# Reshaping a nanobody against a stress responsive A/B barrel domain

The binder, a nanobody, covers a largely helical surface, with adjoining strand and loop residues, on a stress responsive A/B barrel domain from Bacteroidia. All structures and binding effects described here are computed predictions rather than measurements.

Target sequence: MIKHVVLFKFKKELEESARTKKLSELKQALDDLKNHIPELISIETGINANPQESYDLSLISEFKGWDELKAYVVHPEHQKVAVIIRKMLDERACVDYEV

Starting nanobody, numbered sequentially: EVQLLESGGGEVQPGGSLRLSCAASGFTFSTYFMSWYRQAPGKQREWVSTITSKGLTAYAESVKGRFTISRDNAKNTLYLQMSSLRAEDTAVYYCAAVDIEKLSLSDIFKELEYYWGQGTLVTVKP

Here is the predicted structure of the unmutated complex.
């Protein structure tokens, strides 16, 4: 079992209300991937609620193994969301670990 | 040098079948993810199917149940068995390869780098 954990920091160029709406839309798009990608066992996204932290969104996902994680990465439904993220992204961090 | 050479395209009647092949060289075929894409005249290239190095398969909704992707690692060859063909399946079909060892799993949102074949034309007559 592989846990894939990602933190996203997005560009701050958007107005606050537009930014909040964009984060909610992105959270929904990520959460919906489990409906299209059979290799994705579980996915949970969280919007940062601590104003003293600079990262905006967390992603915690689970796969049976490394091949399933790689299949998720190249999946066209994941690639659609990846296009959106690439346009918004300032920084990211990722940890992948076995359970 | 990576080379991908598609073959097996041609003209077919609606409801007919074709088998496409893609001969690969210049890389360790068994460790790559392999895909079929297609491009109809005047349209953007669209994904058809992917097979992983371990044999997991995925299909676009428009081809599920009609197309079967497979690979023969001993022959370095990717296949697409197409059946129940329809006019909308008319397109140039491309073989594509992704080196997953060069894929950054810490930056999975980077644009993928594909190697592409030259394509093979499939025409389903009206």

Initially, the binder's CDR2 loop faces acidic target residues Glu39, Asp67 and Glu68, while CDR1 touches target Lys70, Ala71 and Val74. CDR3 extends across hydrophobic side chains to target Arg86 and Arg92.

Each candidate modifies the parent sequence, the best design so far. Residues belong to the binder unless marked as the target's.

## Ser53 to Thr and Ile108 to Pro

What follows from an extra methyl in CDR2 and a proline in CDR3?

Result: The ranking is about unchanged, so the parent sequence stays. Ser53 has no steady contact, while Ile108 rests against target His4 and Val73. The candidate's pose is too uncertain to compare.

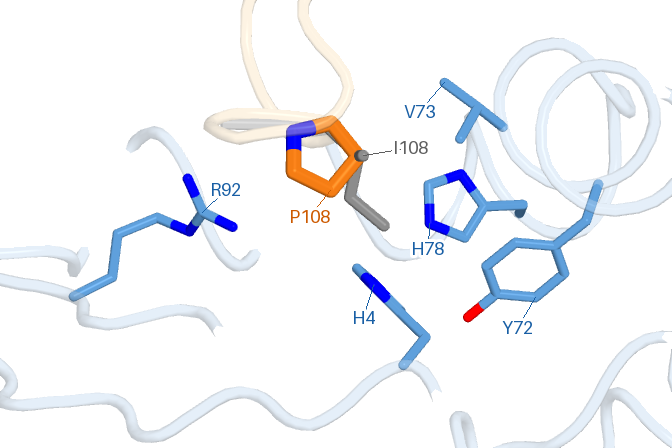
Ile108 to Pro near target His4 and Val73, with the old side chain gray, the new orange and target residues blue. In every panel, a dashed line is a polar contact in that particular model; the text goes by what most predictions agree on, which may be fewer bonds.

## Ile100 to Phe

How does an aromatic ring fare at this CDR3 position?

Result: Predicted affinity falls. Ile100 only grazes target Lys70. The ring may be awkward to accommodate, but no reliable pose confirms this.

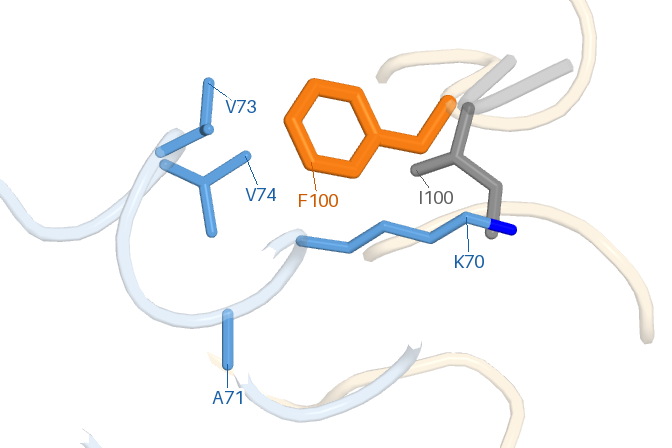
Ile100 to Phe beside target Lys70, Ala71 and Val74.

## Val98 to Leu and Ile108 to Asp

What happens when CDR3 gains a longer hydrophobic side chain and a negative charge?

Result: The modelled interface improves, and both substitutions carry forward. Leu98 reaches target Val74, where valine had no steady contact. Asp108 still touches target Val73, now hydrogen-bonding to target His4 and forming a salt bridge with target Arg92. Phe33 loses target Ala71. Added packing, charge pairing or both could explain the gain.

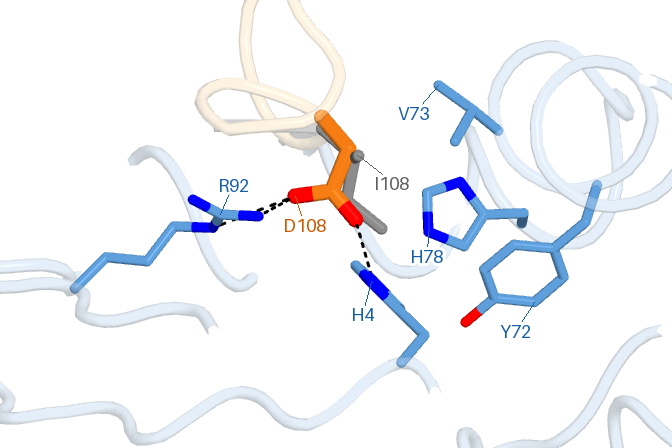
Ile108 to Asp among target His4, Val73 and Arg92.

## Leu105 to Phe and Phe109 to Ile

Does it matter where CDR3 carries its phenylalanine?

Result: This candidate ranks about level and is not kept. Leu105 touches target Trp66, Leu69 and Lys70, whereas Phe105 keeps only the last. Ile109 trades target Phe8 and His78 for packing against target Arg86 and Arg92, perhaps offsetting the losses.

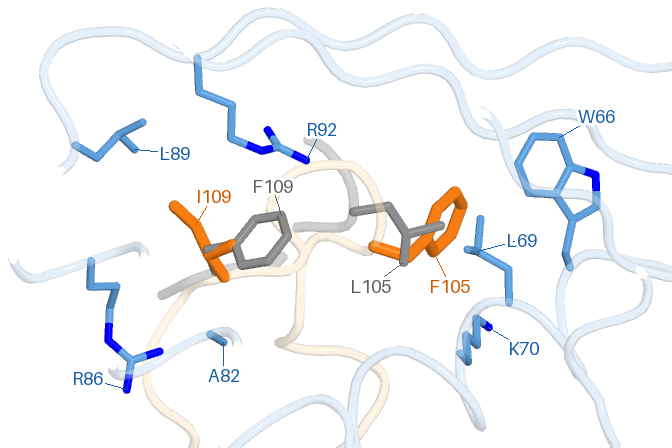
Leu105 to Phe and Phe109 to Ile with target Trp66, Lys70, Ala82 and Arg92.

## Lys110 to Asn and Leu112 to Thr

How do shorter, neutral polar residues fare late in CDR3?

Result: The candidate is predicted to bind more weakly, and its placement is uncertain. In the parent sequence, Lys110 makes a backbone hydrogen bond with target Arg86, and Leu112 lies against target Val74 and Gln79. Threonine may cover that patch less well.

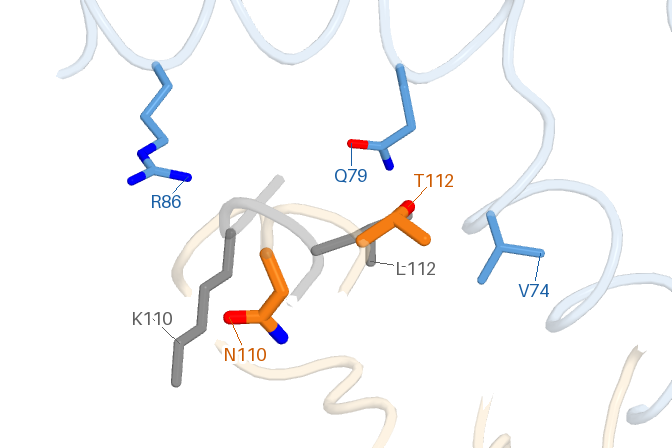
Lys110 to Asn and Leu112 to Thr near target Val74, Gln79 and Arg86.

## Phe33 to Gln and Asp108 to Trp

What if CDR1 gives up an aromatic residue and CDR3 acquires one?

Result: The candidate ranks lower, without a dependable pose. It removes the ring lying on target Lys70 and Val74 and the acid paired with target Arg92. Either loss, or tryptophan's bulk, could be responsible.

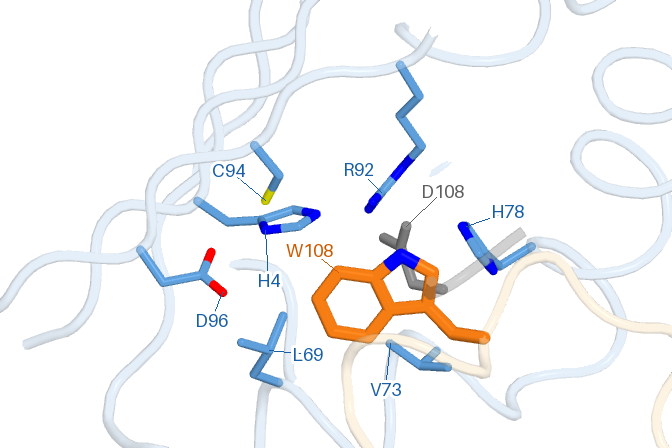
Asp108 to Trp near target His4, Val73 and Arg92.

## Asp107 to Glu and Lys110 to Arg

What do charge-preserving substitutions do in CDR3?

Result: Predicted affinity holds roughly steady, and neither is retained. Either acid only brushes target Arg92. Arg110 skims target Gln79 and lacks the backbone hydrogen bond with target Arg86, suggesting that this bond is dispensable.

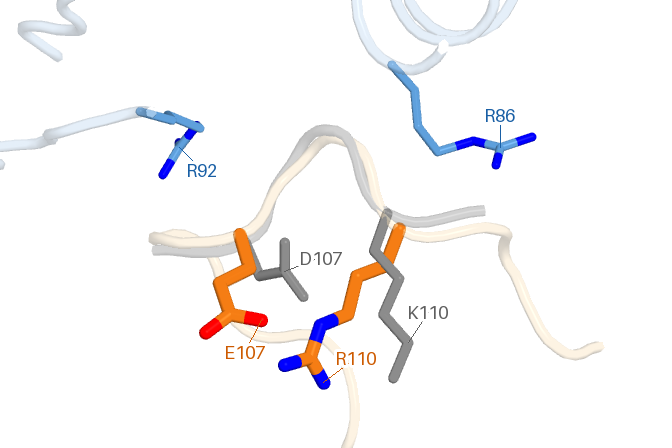
Asp107 to Glu and Lys110 to Arg beside target Arg86 and Arg92.

## Phe33 to Tyr and Phe109 to Leu

What if one phenylalanine gains a hydroxyl and another becomes aliphatic?

Result: The ranking hardly moves, leaving the parent sequence in place. Tyr33 loses target Lys70, and Leu109 exchanges target Phe8 and His78 for Arg92. New contacts may compensate: Leu56 meets target Glu39, and Leu103 meets target Lys70 and Val74.

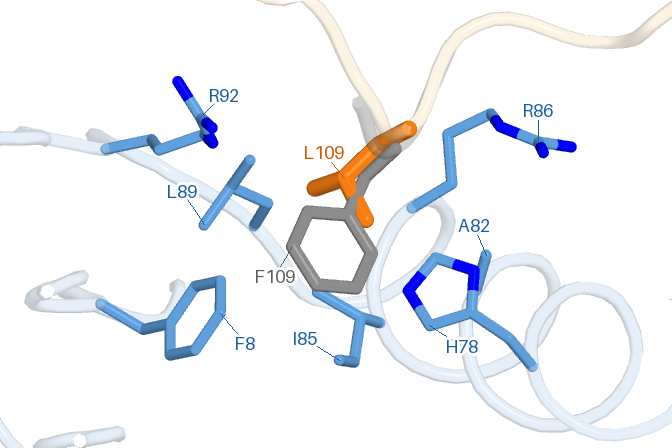
Phe109 to Leu among target Phe8, His78, Ala82 and Ile85.

## Asp108 to Pro and Phe109 to Leu

How does the same leucine fare beside proline?

Result: Predicted binding is similar, and the pair is not adopted. Pro108 touches target Arg92 without aspartate's polar bonds, while Leu109 keeps target Ala82 and Ile85. Leu103 again adds target Lys70 and Val74, possibly making up the difference.

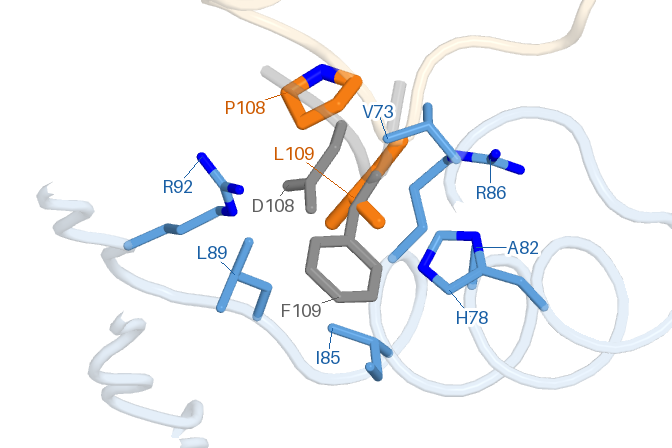
Asp108 to Pro and Phe109 to Leu near target Ala82, Ile85 and Arg92.

## Phe33 to Tyr and Asp108 to Ile

What does restoring the original isoleucine do alongside a CDR1 tyrosine?

Result: The candidate roughly ties with the parent sequence, which stays. Tyr33 swaps target Lys70 for Ala71, Ile108 rests on target Val73 and Arg92, and Leu103 gains target Lys70 and Val74. Packing can apparently stand in for the salt bridge.

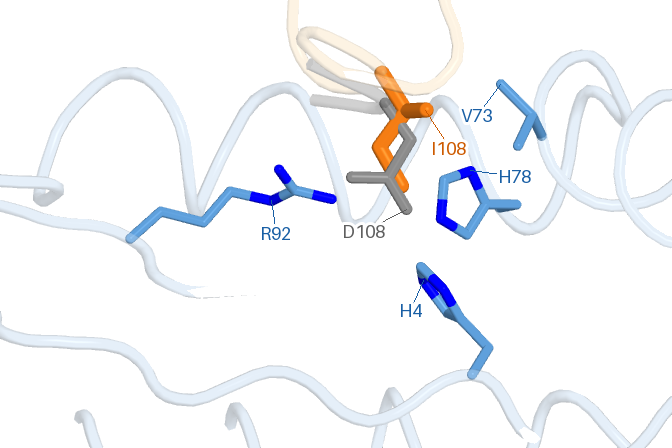
Asp108 to Ile beside target His4, Val73 and Arg92.

## Phe33 to Met and Ser106 to Met

How do flexible methionines fare in CDR1 and CDR3?

Result: Predicted affinity drops, and the new contacts are unresolved. Methionine may fit target Lys70 and Val74 less well than the ring, or disturb the backbone hydrogen bond between position 106 and target Arg92.

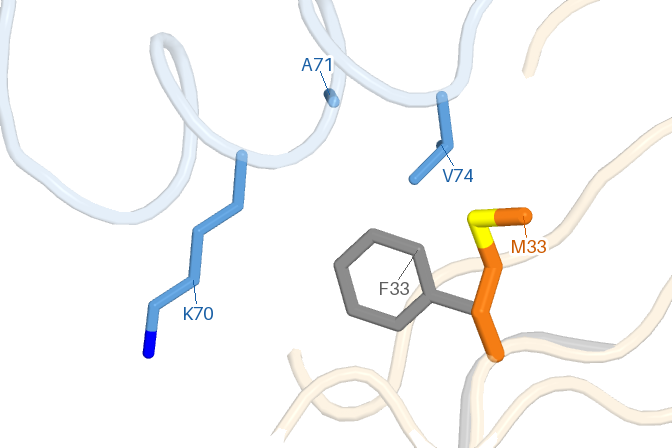
Phe33 to Met, overlaid on the parent sequence's pose, near target Lys70, Ala71 and Val74.

## Asp108 to Arg and Tyr114 to Met

What follows a charge reversal and a ring removal in CDR3?

Result: Weaker binding is predicted, with no trustworthy pose. Tyr114 has only marginal contact with target Val74, while Asp108 pairs with target Arg92. Repulsion between the arginines is plausible, though neither substitution is tested alone.

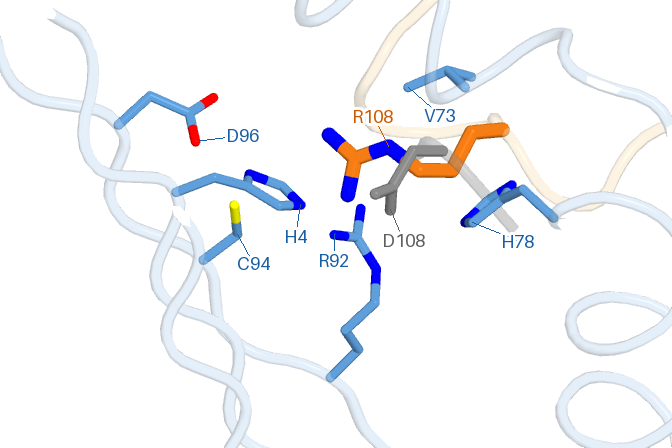
Asp108 to Arg near target His4, Arg92 and Asp96.

## Phe33 to Leu and Lys110 to Tyr

What if position 33 turns aliphatic and position 110 aromatic?

Result: This pair ranks lower and cannot be placed reliably. Lys110's bond with target Arg86 already looks dispensable, so losing the ring over target Val74 may matter more, although the new tyrosine could also interfere.

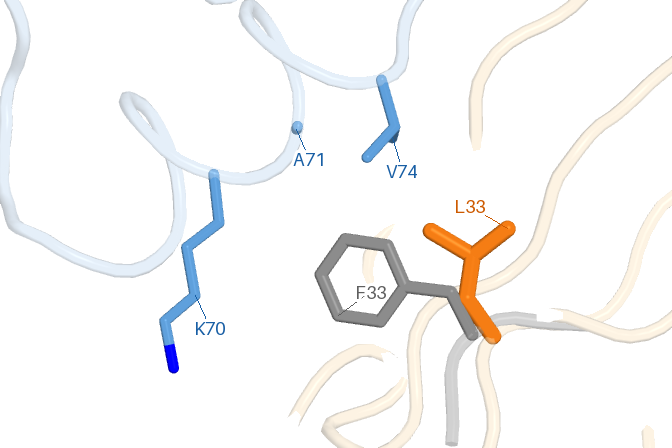
Phe33 to Leu beside target Lys70, Ala71 and Val74.

## Ser106 to Asn and Asp108 to Thr

How does CDR3 respond to these uncharged polar residues?

Result: Predicted affinity declines, and the geometry is unclear. Both original residues engage target Arg92, through a backbone hydrogen bond and a salt bridge respectively. Threonine may give up the charge without supplying compensating packing.

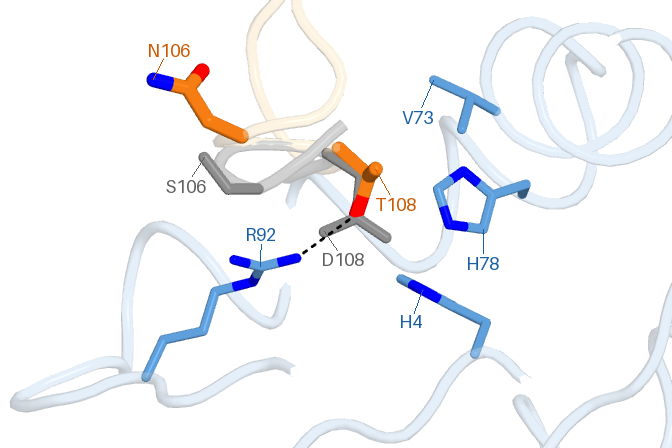
Ser106 to Asn and Asp108 to Thr near target His4 and Arg92.

## Phe33 to Tyr and Ile100 to Trp

What do larger aromatic side chains do in CDR1 and CDR3?

Result: The modelled interface deteriorates. Trp100 keeps isoleucine's contact with target Lys70, adds a backbone hydrogen bond there and reaches target Ala71. Tyr33 loses target Lys70, and Leu103 shifts off target Val73, which Leu105 picks up. These contacts do not explain the decline, but Tyr33 is tolerated in other pairs, which points toward tryptophan.

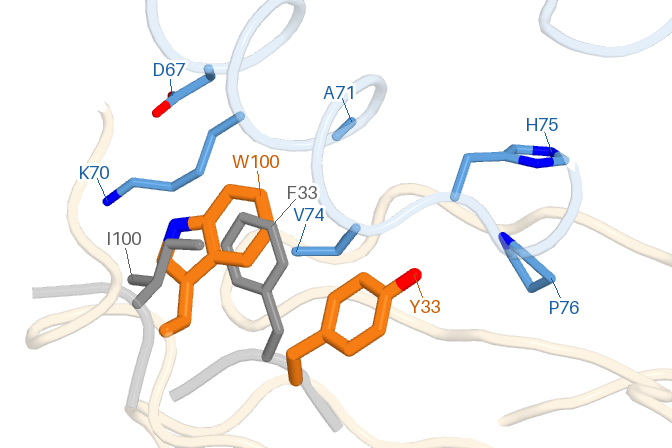
Phe33 to Tyr and Ile100 to Trp with target Lys70, Ala71 and Val74.

## Leu56 to Ile

Does moving a side-chain branch in CDR2 matter?

Result: The candidate is predicted to bind more tightly and becomes the parent sequence. Leu56 touches target Glu68, whereas Ile56 also meets target Glu39, Asp67 and Ala71. Thr52 gains target Ala71 too. With size unchanged, isoleucine's shape probably fits the carbon portions of this acidic patch better.

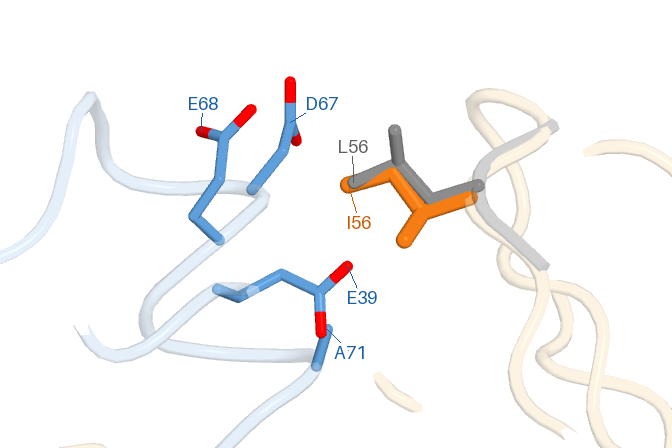
Leu56 to Ile among target Glu39, Asp67, Glu68 and Ala71.

## Ala58 to Asn and Glu111 to Pro

What comes of an amide in CDR2 and a proline in CDR3?

Result: Predicted affinity rises greatly, and both substitutions are kept. Ala58 scarcely reaches target His75, whereas Asn58 sits against it and hydrogen-bonds to target Glu39. Pro111 settles onto target Arg86, which glutamate only grazed, although Lys110 loses its backbone bond there. The amide suits an acidic partner and proline may steady the loop, but their contributions cannot be separated.

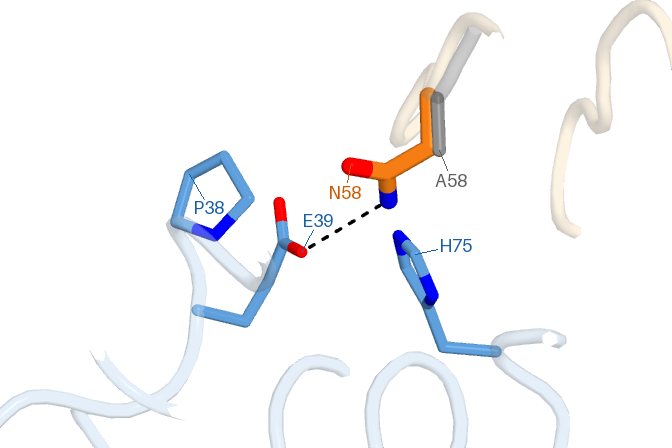
Ala58 to Asn beside target Pro38, Glu39 and His75.

## What this target wants from a binder

The best design combines Ile56, Asn58, Leu98, Asp108 and Pro111. It ranks far higher than the start, with moderate confidence in its predicted interface.

Final sequence: EVQLLESGGGEVQPGGSLRLSCAASGFTFSTYFMSWYRQAPGKQREWVSTITSKGITNYAESVKGRFTISRDNAKNTLYLQMSSLRAEDTAVYYCAALDIEKLSLSDDFKPLEYYWGQGTLVTVKP

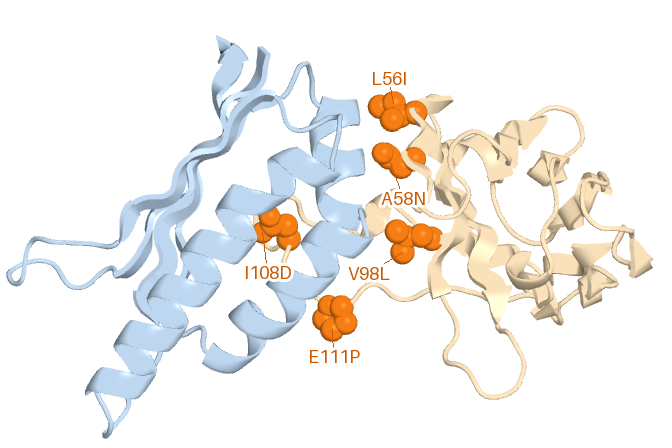
The final complex, with the target pale blue, the binder pale orange and side chains changed from the start as orange spheres.

In CDR2, the predictions favor isoleucine at 56 against the target's acidic patch, the only gain traced to a single substitution, and a hydrogen-bonding amide at 58 facing target Glu39. Around target Val74, they favor an aromatic ring at 33 and hydrophobic leucines at 98 and 112.

Further along the site, they favor a hydrophobic residue at 109 against target Ala82 and Ile85, proline at 111 against target Arg86, and a small serine at 106 beside target Arg92. Aspartate at 108 pairs with that arginine, though candidates carrying isoleucine or proline there rank similarly.

The predictions argue against large aromatics at 100. More tentatively, because these substitutions come in pairs, they disfavor nonaromatic residues at 33, threonine at 112, and tryptophan, arginine or threonine at 108.